# Shaping a minibinder against an archaeal methyltransferase

The surface covered by the binder joins the target's N-terminal helix, a stretch of central loops and a helix near the C-terminus, mixing hydrophobic side chains with charged ones. The target is the methylated-DNA--[protein]-cysteine S-methyltransferase of an unclassified member of the Euryarchaeota, possibly a single domain of it. The 79-residue binder meets it with two helices joined by an aspartate-rich loop. All structures, and all verdicts on whether binding rises, falls or holds, come from computation rather than measurement.

Target sequence: MQDRIAEDLERYFRGEPVSFRDIEVDYGDATDFERAVYDATRAIPYGQVATYGQIAKAIGRPNAQRAVGQALGKNPVSIVVPCHRVVATDGLGGFTGGLHWKKKLLRLEGSLK

Starting binder: RELSEEERVEYLARRIVVAAIAFFMRGDDDDFFDDDDDDDDDDDDDVDVLRDRFRALRKMYRFAARFYRALERLFLAQQ

The two are predicted to dock like this:
């Protein structure tokens, strides 16, 4: 299991469309709201994006888009919880590692030109 | 030689962090150093260029350290 996950992460960085939806993630002391955000974010397929508002609506909290952004800032494991796929309506939004890294990840996946 | 579970997790996490760093360092260097927060116009020497490169390196280090610890937790959570 560990070797397969490591290989899939290496494939991802080489540009292969890989899914991490089935692996176990320890959310630690995340709240129920934060856990819901991470689970909804993990459902975004490779090469696609969702807005913060769409995530908020998907978890039953349709006006909580700011709180969604705060939860994604605490993302327990980048790439596996693909917070880079969550964008603002009028732009990229934020990313803990910086927007240039968010752009590189989105270009890798083909969702940004 | 057989590795303990802890040693194997550390090896795998390091291997993936190296791959991530290689990905982020590959590609457009101009975008890597173009930070919109930096509007200083005093550039009569290379100090500002070096400061920008150190800031980028610090961001890379912070990401790498956080990602490494997250990967260790991820691998330890698997059966």
């Amino acid at each position: 299991m560990q070797d397969r996950i490591a290989e899939d992460l290496e494939r991802y960085f080489r540009g292969e469309p890989v899914s991490f939806r089935d692996i176990e993630v320890d959310y630690g002391d995340a709240t129920d709201f934060e856990r819901a955000v991470y689970d909804a974010t993990r459902a975004i397929p490779y090469g696609q994006v969702a807005t913060y508002g769409q995530i908020a609506k998907a978890i039953g909290r349709p006006n909580a888009q700011r709180a969604v952004g705060q939860a994604l800032g605490k993302n327990p494991v980048s790439i596996v919880v693909p917070c880079h796929r969550v964008v603002a309506t009028d732009g990229l939004g934020g990313f803990t590692g910086g927007l240039h890294w968010k752009k590189k990840l989105l270009r890798l996946e083909g969702s940004l030109k | 030689r057989e590795l303990s579970e802890e040693e194997r997790v550390e090896y795998l996490a390091r291997r993936i962090v190296v791959a991530a760093i290689a990905f982020f360092m590959r590609g457009d260097d101009d975008d890597f150093f173009d930070d919109d927060d930096d509007d200083d116009d005093d550039d009569d020497d290379d100090v500002d260029v070096l400061r920008d490169r150190f800031r980028a390196l610090r961001k890379m280090y912070r990401f790498a350290a956080r990602f490494y610890r997250a990967l260790e937790r991820l691998f330890l959570a698997q059966q």

Each variant is built on the best design so far and compared with it, and its mutations are retained only if it scores higher. Mutations always refer to the binder.

## 1. I16L/F24I/F32L/R73H

In the first helix, I16 packs against the target's A6, L9 and E10, and F24 against its W101, K104 and L105. Loop residue F32 grazes the target's H100 and W101, while R73 has no stable partner. The variant comes out far behind in the prediction. L16 keeps the same neighbours, I24 trades the target's L105 for H100, L32 rests on H100, and loop aspartates gain salt bridges to the target's K103. Losing aromatic surface near W101 may matter, but no mutation is isolated.

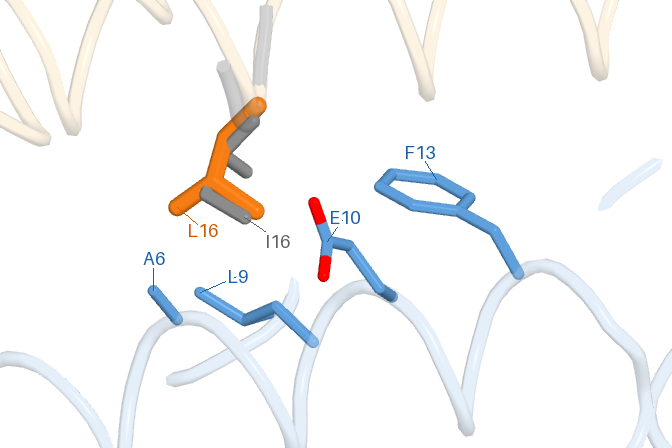
I16L beside the target's A6, L9, E10 and F13, with the old side chain gray, the new one orange and the target's residues blue. Each close-up shows one of several predicted models, with close polar atoms joined by dashes; the description keeps to bonds found in a majority of the models.

## 2. A20L/F23N/R26L/A77N

Binder A20 and F23 share the target's F13, and F23 also covers its K104 and L108. R26 forms a backbone hydrogen bond with that lysine, and A77 brushes the target's E24. This is a much poorer predicted binder, with no reliable placement. Leucine may crowd F13, while asparagine offers the hydrophobic patch little.

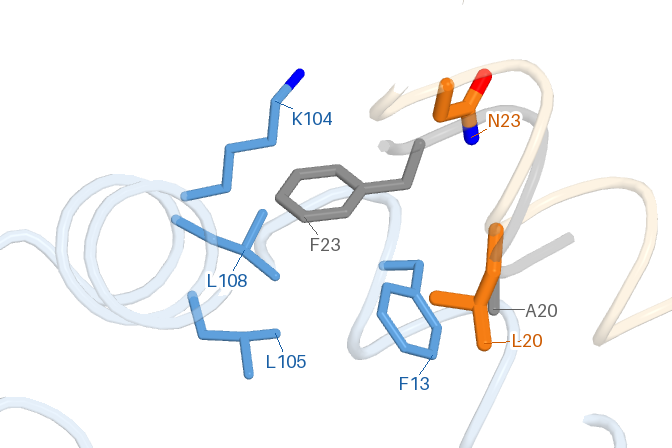
F23N and A20L near the target's F13, K104, L105 and L108.

## 3. R8Q/I16L/F23R/A70L

Besides the packing residues I16 and F23, this set replaces R8, salt-bridged to the target's D3, and A70, which lies against its V77. It scores far below the starting design, and its docking is uncertain. Glutamine cannot preserve the charge pair, and arginine at 23 would bring positive charge close to the target's K104.

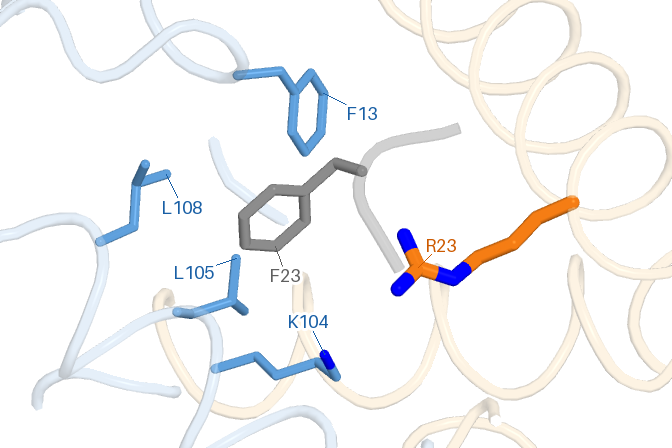
F23R by the target's F13, K104, L105 and L108, with the variant laid onto the earlier design's pose.

## 4. F23R/F24W/F63S/L76S

Binder F23, F24 and F63 together cover the region around the target's F13 and W101, whereas L76 only skims its Q2. The prediction puts the variant far behind and settles on no binding mode. Replacing two aromatic rings with polar groups plausibly dismantles this cluster.

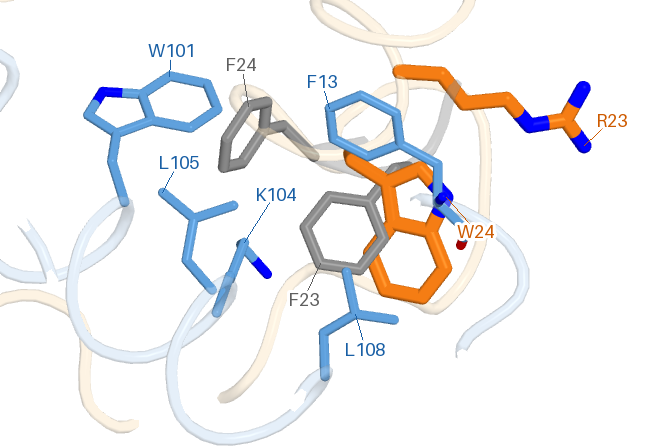
F24W and F23R near the target's F13, W101, K104, L105 and L108.

## 5. G27Y/L74I/F75L/Q78N

G27 makes no lasting contact. In the second helix, L74 touches the target's I23, F75 its Q2, I5 and A6, and Q78 its M1, I5 and E24 backbone. The variant scores about level with the starting design and is not retained. I74 shifts to the target's V77 and V80, L75 lets go of A6, and N78 keeps the hydrogen bond to E24. Contacts elsewhere are both gained and lost, suggesting that this end can repack around similar chemistry.

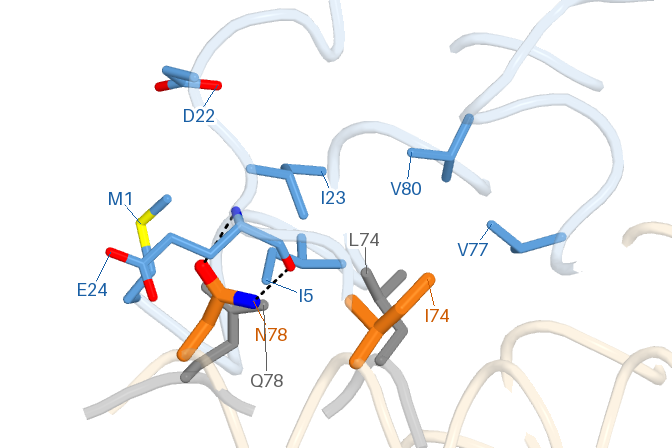
Q78N and L74I among the target's M1, I5, I23, E24, V77 and V80.

## 6. F63M

F63, in the second helix, packs against the target's W101. With methionine, predicted binding is essentially unchanged, so phenylalanine stays. M63 keeps W101 and reaches the target's G97. A flexible hydrophobic chain can apparently stand in for the ring.

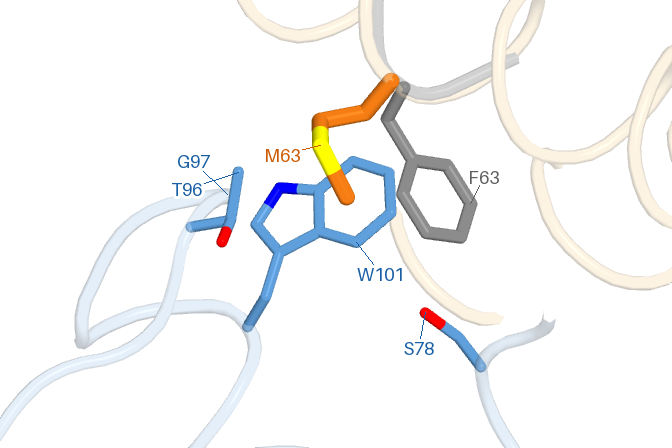
F63M near the target's S78, T96, G97 and W101.

## 7. D31Y/M60F/Q78L/Q79N

Binder D31 lightly touches the target's H100, M60 rests on its W101, Q78 hydrogen-bonds to its E24 backbone, and Q79 has no steady partner. The variant is a far poorer predicted binder, lacking a dependable pose. Leucine cannot supply the side-chain hydrogen bond, and a rigid ring at 60 may crowd W101.

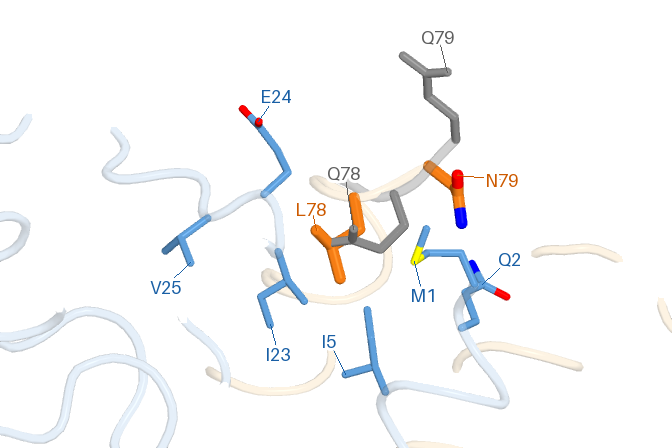
Q78L and Q79N near the target's M1, I5 and E24, with the variant superposed on the earlier design's pose.

## 8. R15F/R66N/F67M/F75H

R15 pairs with the target's E10, and R66 hydrogen-bonds to its backbone at G73 and N75. F67 packs on the target's F13, S78 and I79, and F75 on its N-terminal helix. The result scores well below the best design so far, and no convincing complex emerges. Polar anchors and hydrophobic packing change together, so the cause cannot be narrowed down.

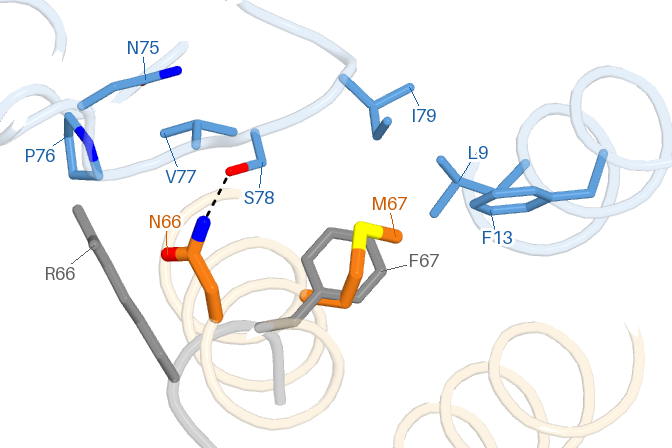
F67M and R66N beside the target's F13, N75, S78 and I79.

## 9. E5L/D31E/R73V/Q78M

Binder E5 and Q78 hydrogen-bond to the target's Q2 and E24 respectively, while D31 and R73 contribute little contact. This combination falls far behind in the prediction, its position unresolved. Hydrophobic replacements at 5 and 78 probably forfeit those peripheral bonds.

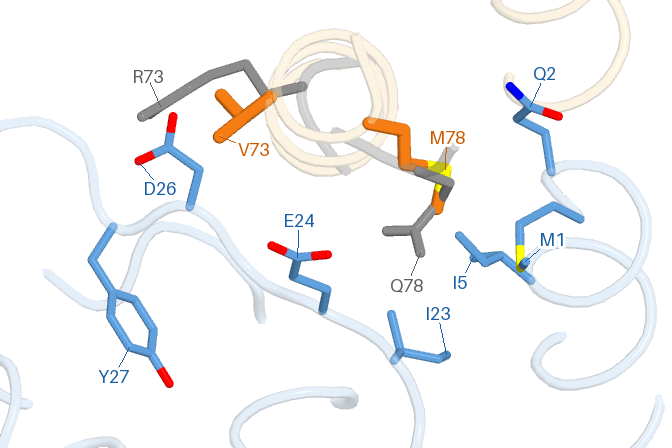
Q78M and R73V near the target's M1, I5, I23, E24 and D26.

## 10. L12V

L12, in the first helix, packs against the target's Q2. Valine makes a much poorer predicted binder that cannot be placed with confidence. So modest a contact hardly explains the loss. The shorter, β-branched side chain may weaken the helix or its packing within the binder.

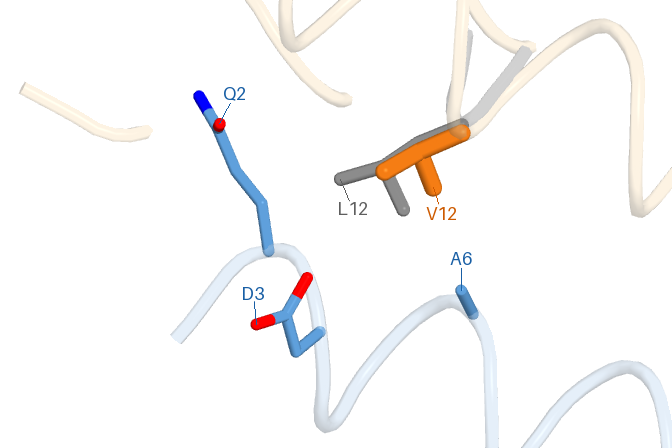
L12V facing the target's Q2, D3 and A6.

## 11. F63I

Isoleucine replaces the ring that lies against the target's W101. The variant comes out behind in the prediction. I63 still touches W101, but binder M60 loses it and R66 loses its bond to the target's G73, despite new contacts from L12 and F24. Since methionine is tolerated, reach and shape seem more important than aromaticity.

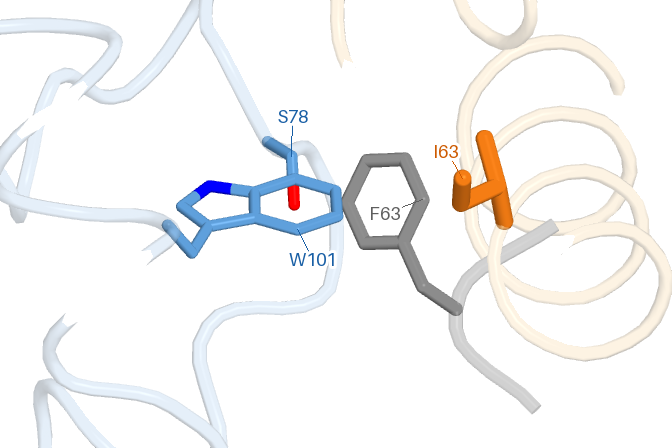
F63I beside the target's S78 and W101.

## 12. R15P/A19M/D31E/F67Y

Here the salt-bridging R15 and the packing residue F67 change alongside D31 and A19, which grazes the target's E10 and F13. The variant scores far below the starting design and finds no secure orientation. Proline probably disrupts the first helix as well as removing the charge, and tyrosine may bury a hydroxyl unfavourably.

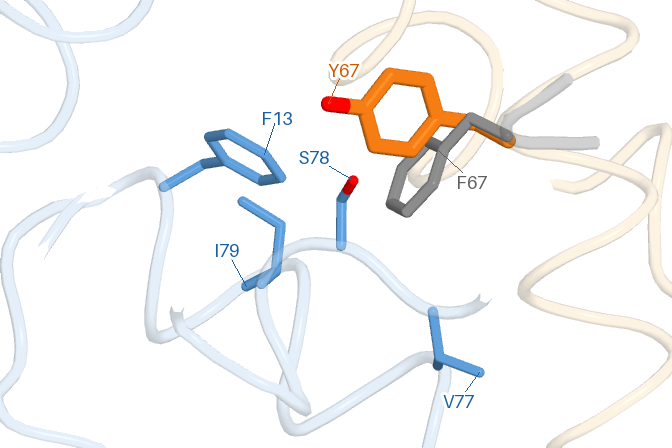
F67Y near the target's F13, V77, S78 and I79.

## 13. A70F

The methyl group of binder A70 sits against the target's V77. Phenylalanine gives a poorer predicted binder. The ring adds the target's P76 and S78, but R66 loses its bonds to the target's backbone and M60 leaves W101. The extra bulk appears to lever the second helix away.

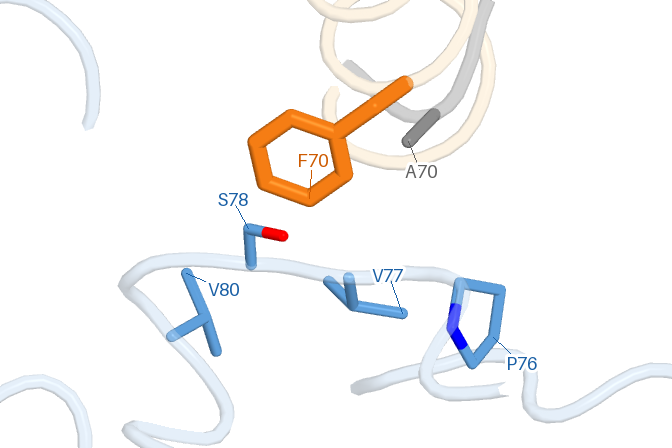
A70F against the target's P76, V77, S78 and V80.

## 14. R8N/I16L/K59A/Q78M

R8, I16 and Q78 all engage the target's N-terminal region, while K59 barely reaches its W101. The prediction places this variant far behind, without a trustworthy structure for the complex. Losing both the salt bridge to the target's D3 and the bond to its E24 is a possible cause.

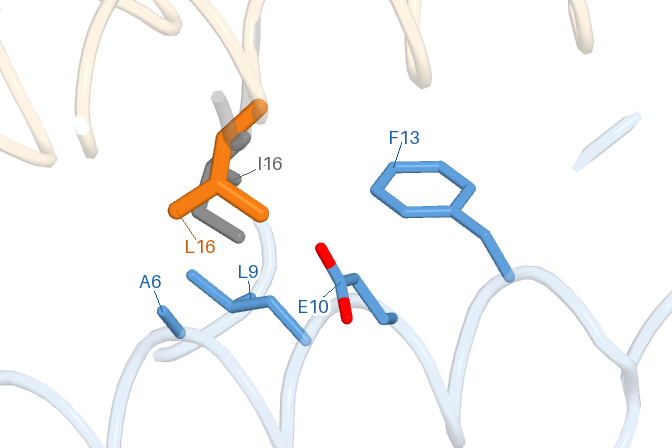
I16L next to the target's A6, L9, E10 and F13.

## 15. D31E/L71R/F75Y/Q78N

Binder D31 and L71 lightly touch the target's H100 and L9 respectively, and F75 and Q78 flank its I5. The variant scores far below the best design so far, with its arrangement in doubt. Q78N also occurs in the level-scoring variant 5, so suspicion falls more on the others, especially a charge introduced beside L9.

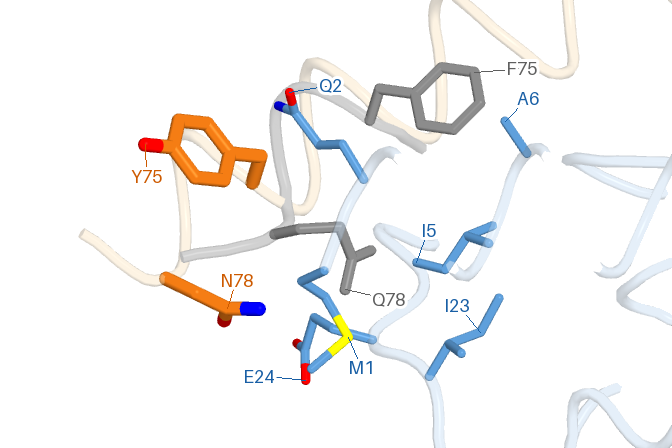
Q78N and F75Y near the target's M1, I5, A6 and E24, with the variant laid onto the earlier design's pose.

## 16. A19H/F23W/L74N/F75Y

A19 and F23 adjoin the target's F13, while L74 and F75 cover its I23 and I5. Predicted binding is far poorer, and no clear docking results. Larger rings may overfill the space around F13, and asparagine gives up hydrophobic packing on I23.

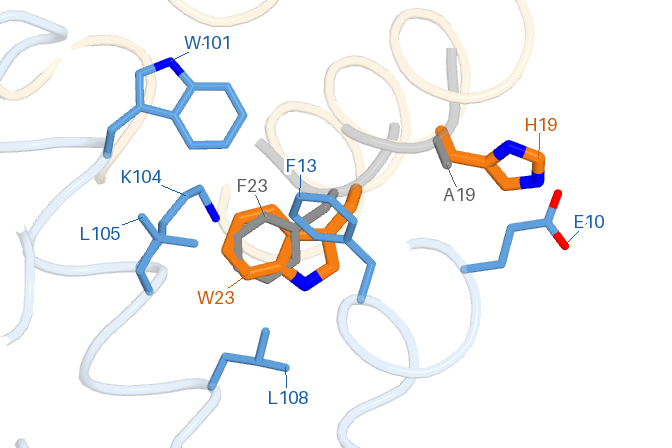
F23W and A19H around the target's E10, F13, W101, K104 and L108.

## 17. F24R/R26K/F32E/L74N

F24 and, marginally, F32 touch the target's W101, R26 bonds to its K104, and L74 packs on its I23. The variant lands far behind in the prediction, with no credible pose. Turning hydrophobic residues polar or charged likely removes much of the incentive to bury this surface.

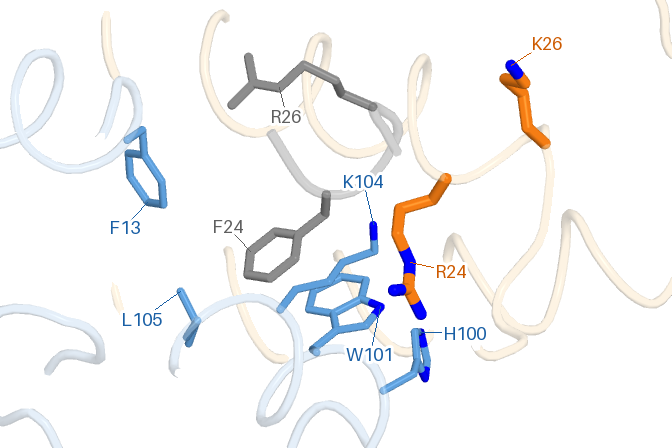
F24R and R26K near the target's H100, W101, K104 and L105, with the variant superposed on the earlier design's pose.

## 18. I16V

Binder I16 lies across the target's A6, L9 and E10. Valine comes out ahead in the prediction and is carried forward. V16 keeps A6 and L9 but releases E10, while binder L12 gains A6. Removing one carbon may let the helices settle together more comfortably. Leucine, tested only alongside other mutations, offers no clean comparison.

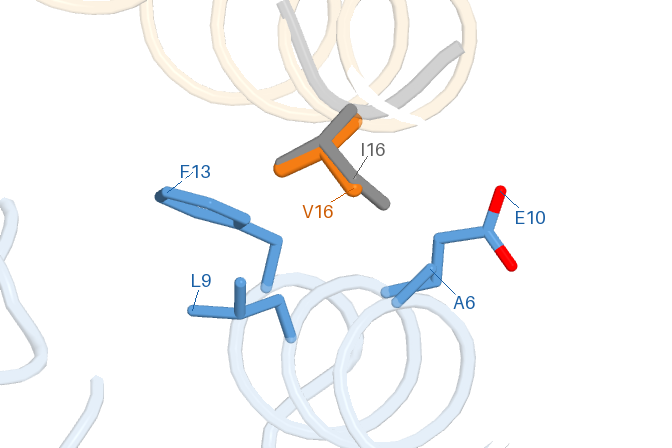
I16V facing the target's A6, L9, E10 and F13.

## 19. V9I/F24Y/D37L/K59Q

In the I16V design, F24 packs on the target's W101 and L105. V9 grazes the target's Q2, K59 grazes its W101, and D37 has no stable partner. The variant is a better predicted binder, and all four mutations are kept. Y24 hydrogen-bonds to the target's H100 and packs on H100, W101 and K104. Q59 rests on the target's G98 and forms backbone-involving hydrogen bonds with H100 and W101. Binder F23 gains W101 as M60 loses it, while I9 and L37 add no contacts. The new polar bonds are a plausible explanation, although no mutation is tested alone.

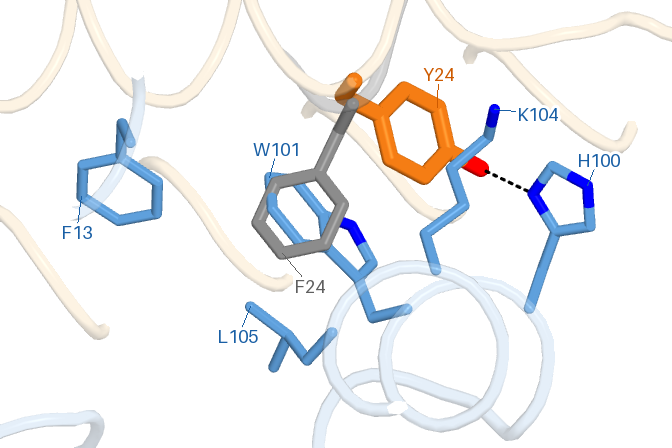
F24Y among the target's F13, H100, W101, K104 and L105.

## What the target wants from a binder

The best design overall is V9I/I16V/F24Y/D37L/K59Q, which scores above the start and has a confidently predicted interface.

Final binder: RELSEEERIEYLARRVVVAAIAFYMRGDDDDFFDDDLDDDDDDDDDVDVLRDRFRALRQMYRFAARFYRALERLFLAQQ

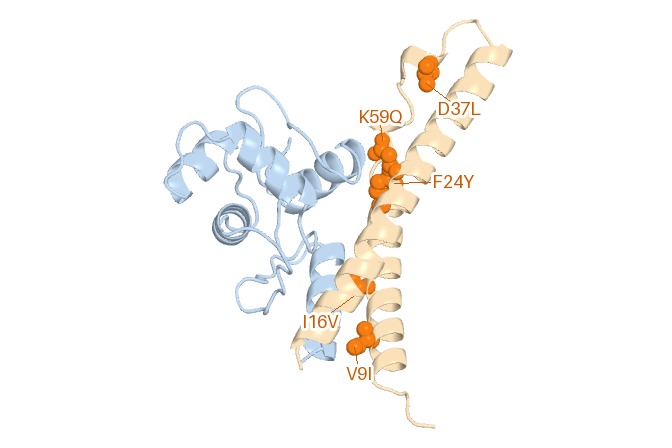
The final complex, with the target pale blue, the binder pale orange and side chains that differ from the start shown as orange spheres.

The predictions favor a hydrophobic centre, with binder F23, F63 and F67 gathered around the target's F13 and W101. Position 63 accepts methionine but does less well with isoleucine. Close approaches suit compact side chains, namely valine at 16 and alanine at 70, whereas position 12 prefers leucine to valine.

Around this centre, the favored design keeps R8 and R15 opposite the target's D3 and E10, R66 on its central loop, hydrophobic residues at 74 and 75, and an amide at 78. Tyrosine at 24 and glutamine at 59 add hydrogen bonds near the target's H100. Evidence for these positions comes from grouped mutations and is less certain.

The predictions argue against a bulky ring at 70 and against β-branching at 12 or 63. More tentatively, they disfavor charge in the aromatic cluster, proline in the first helix and loss of the flanking salt bridges.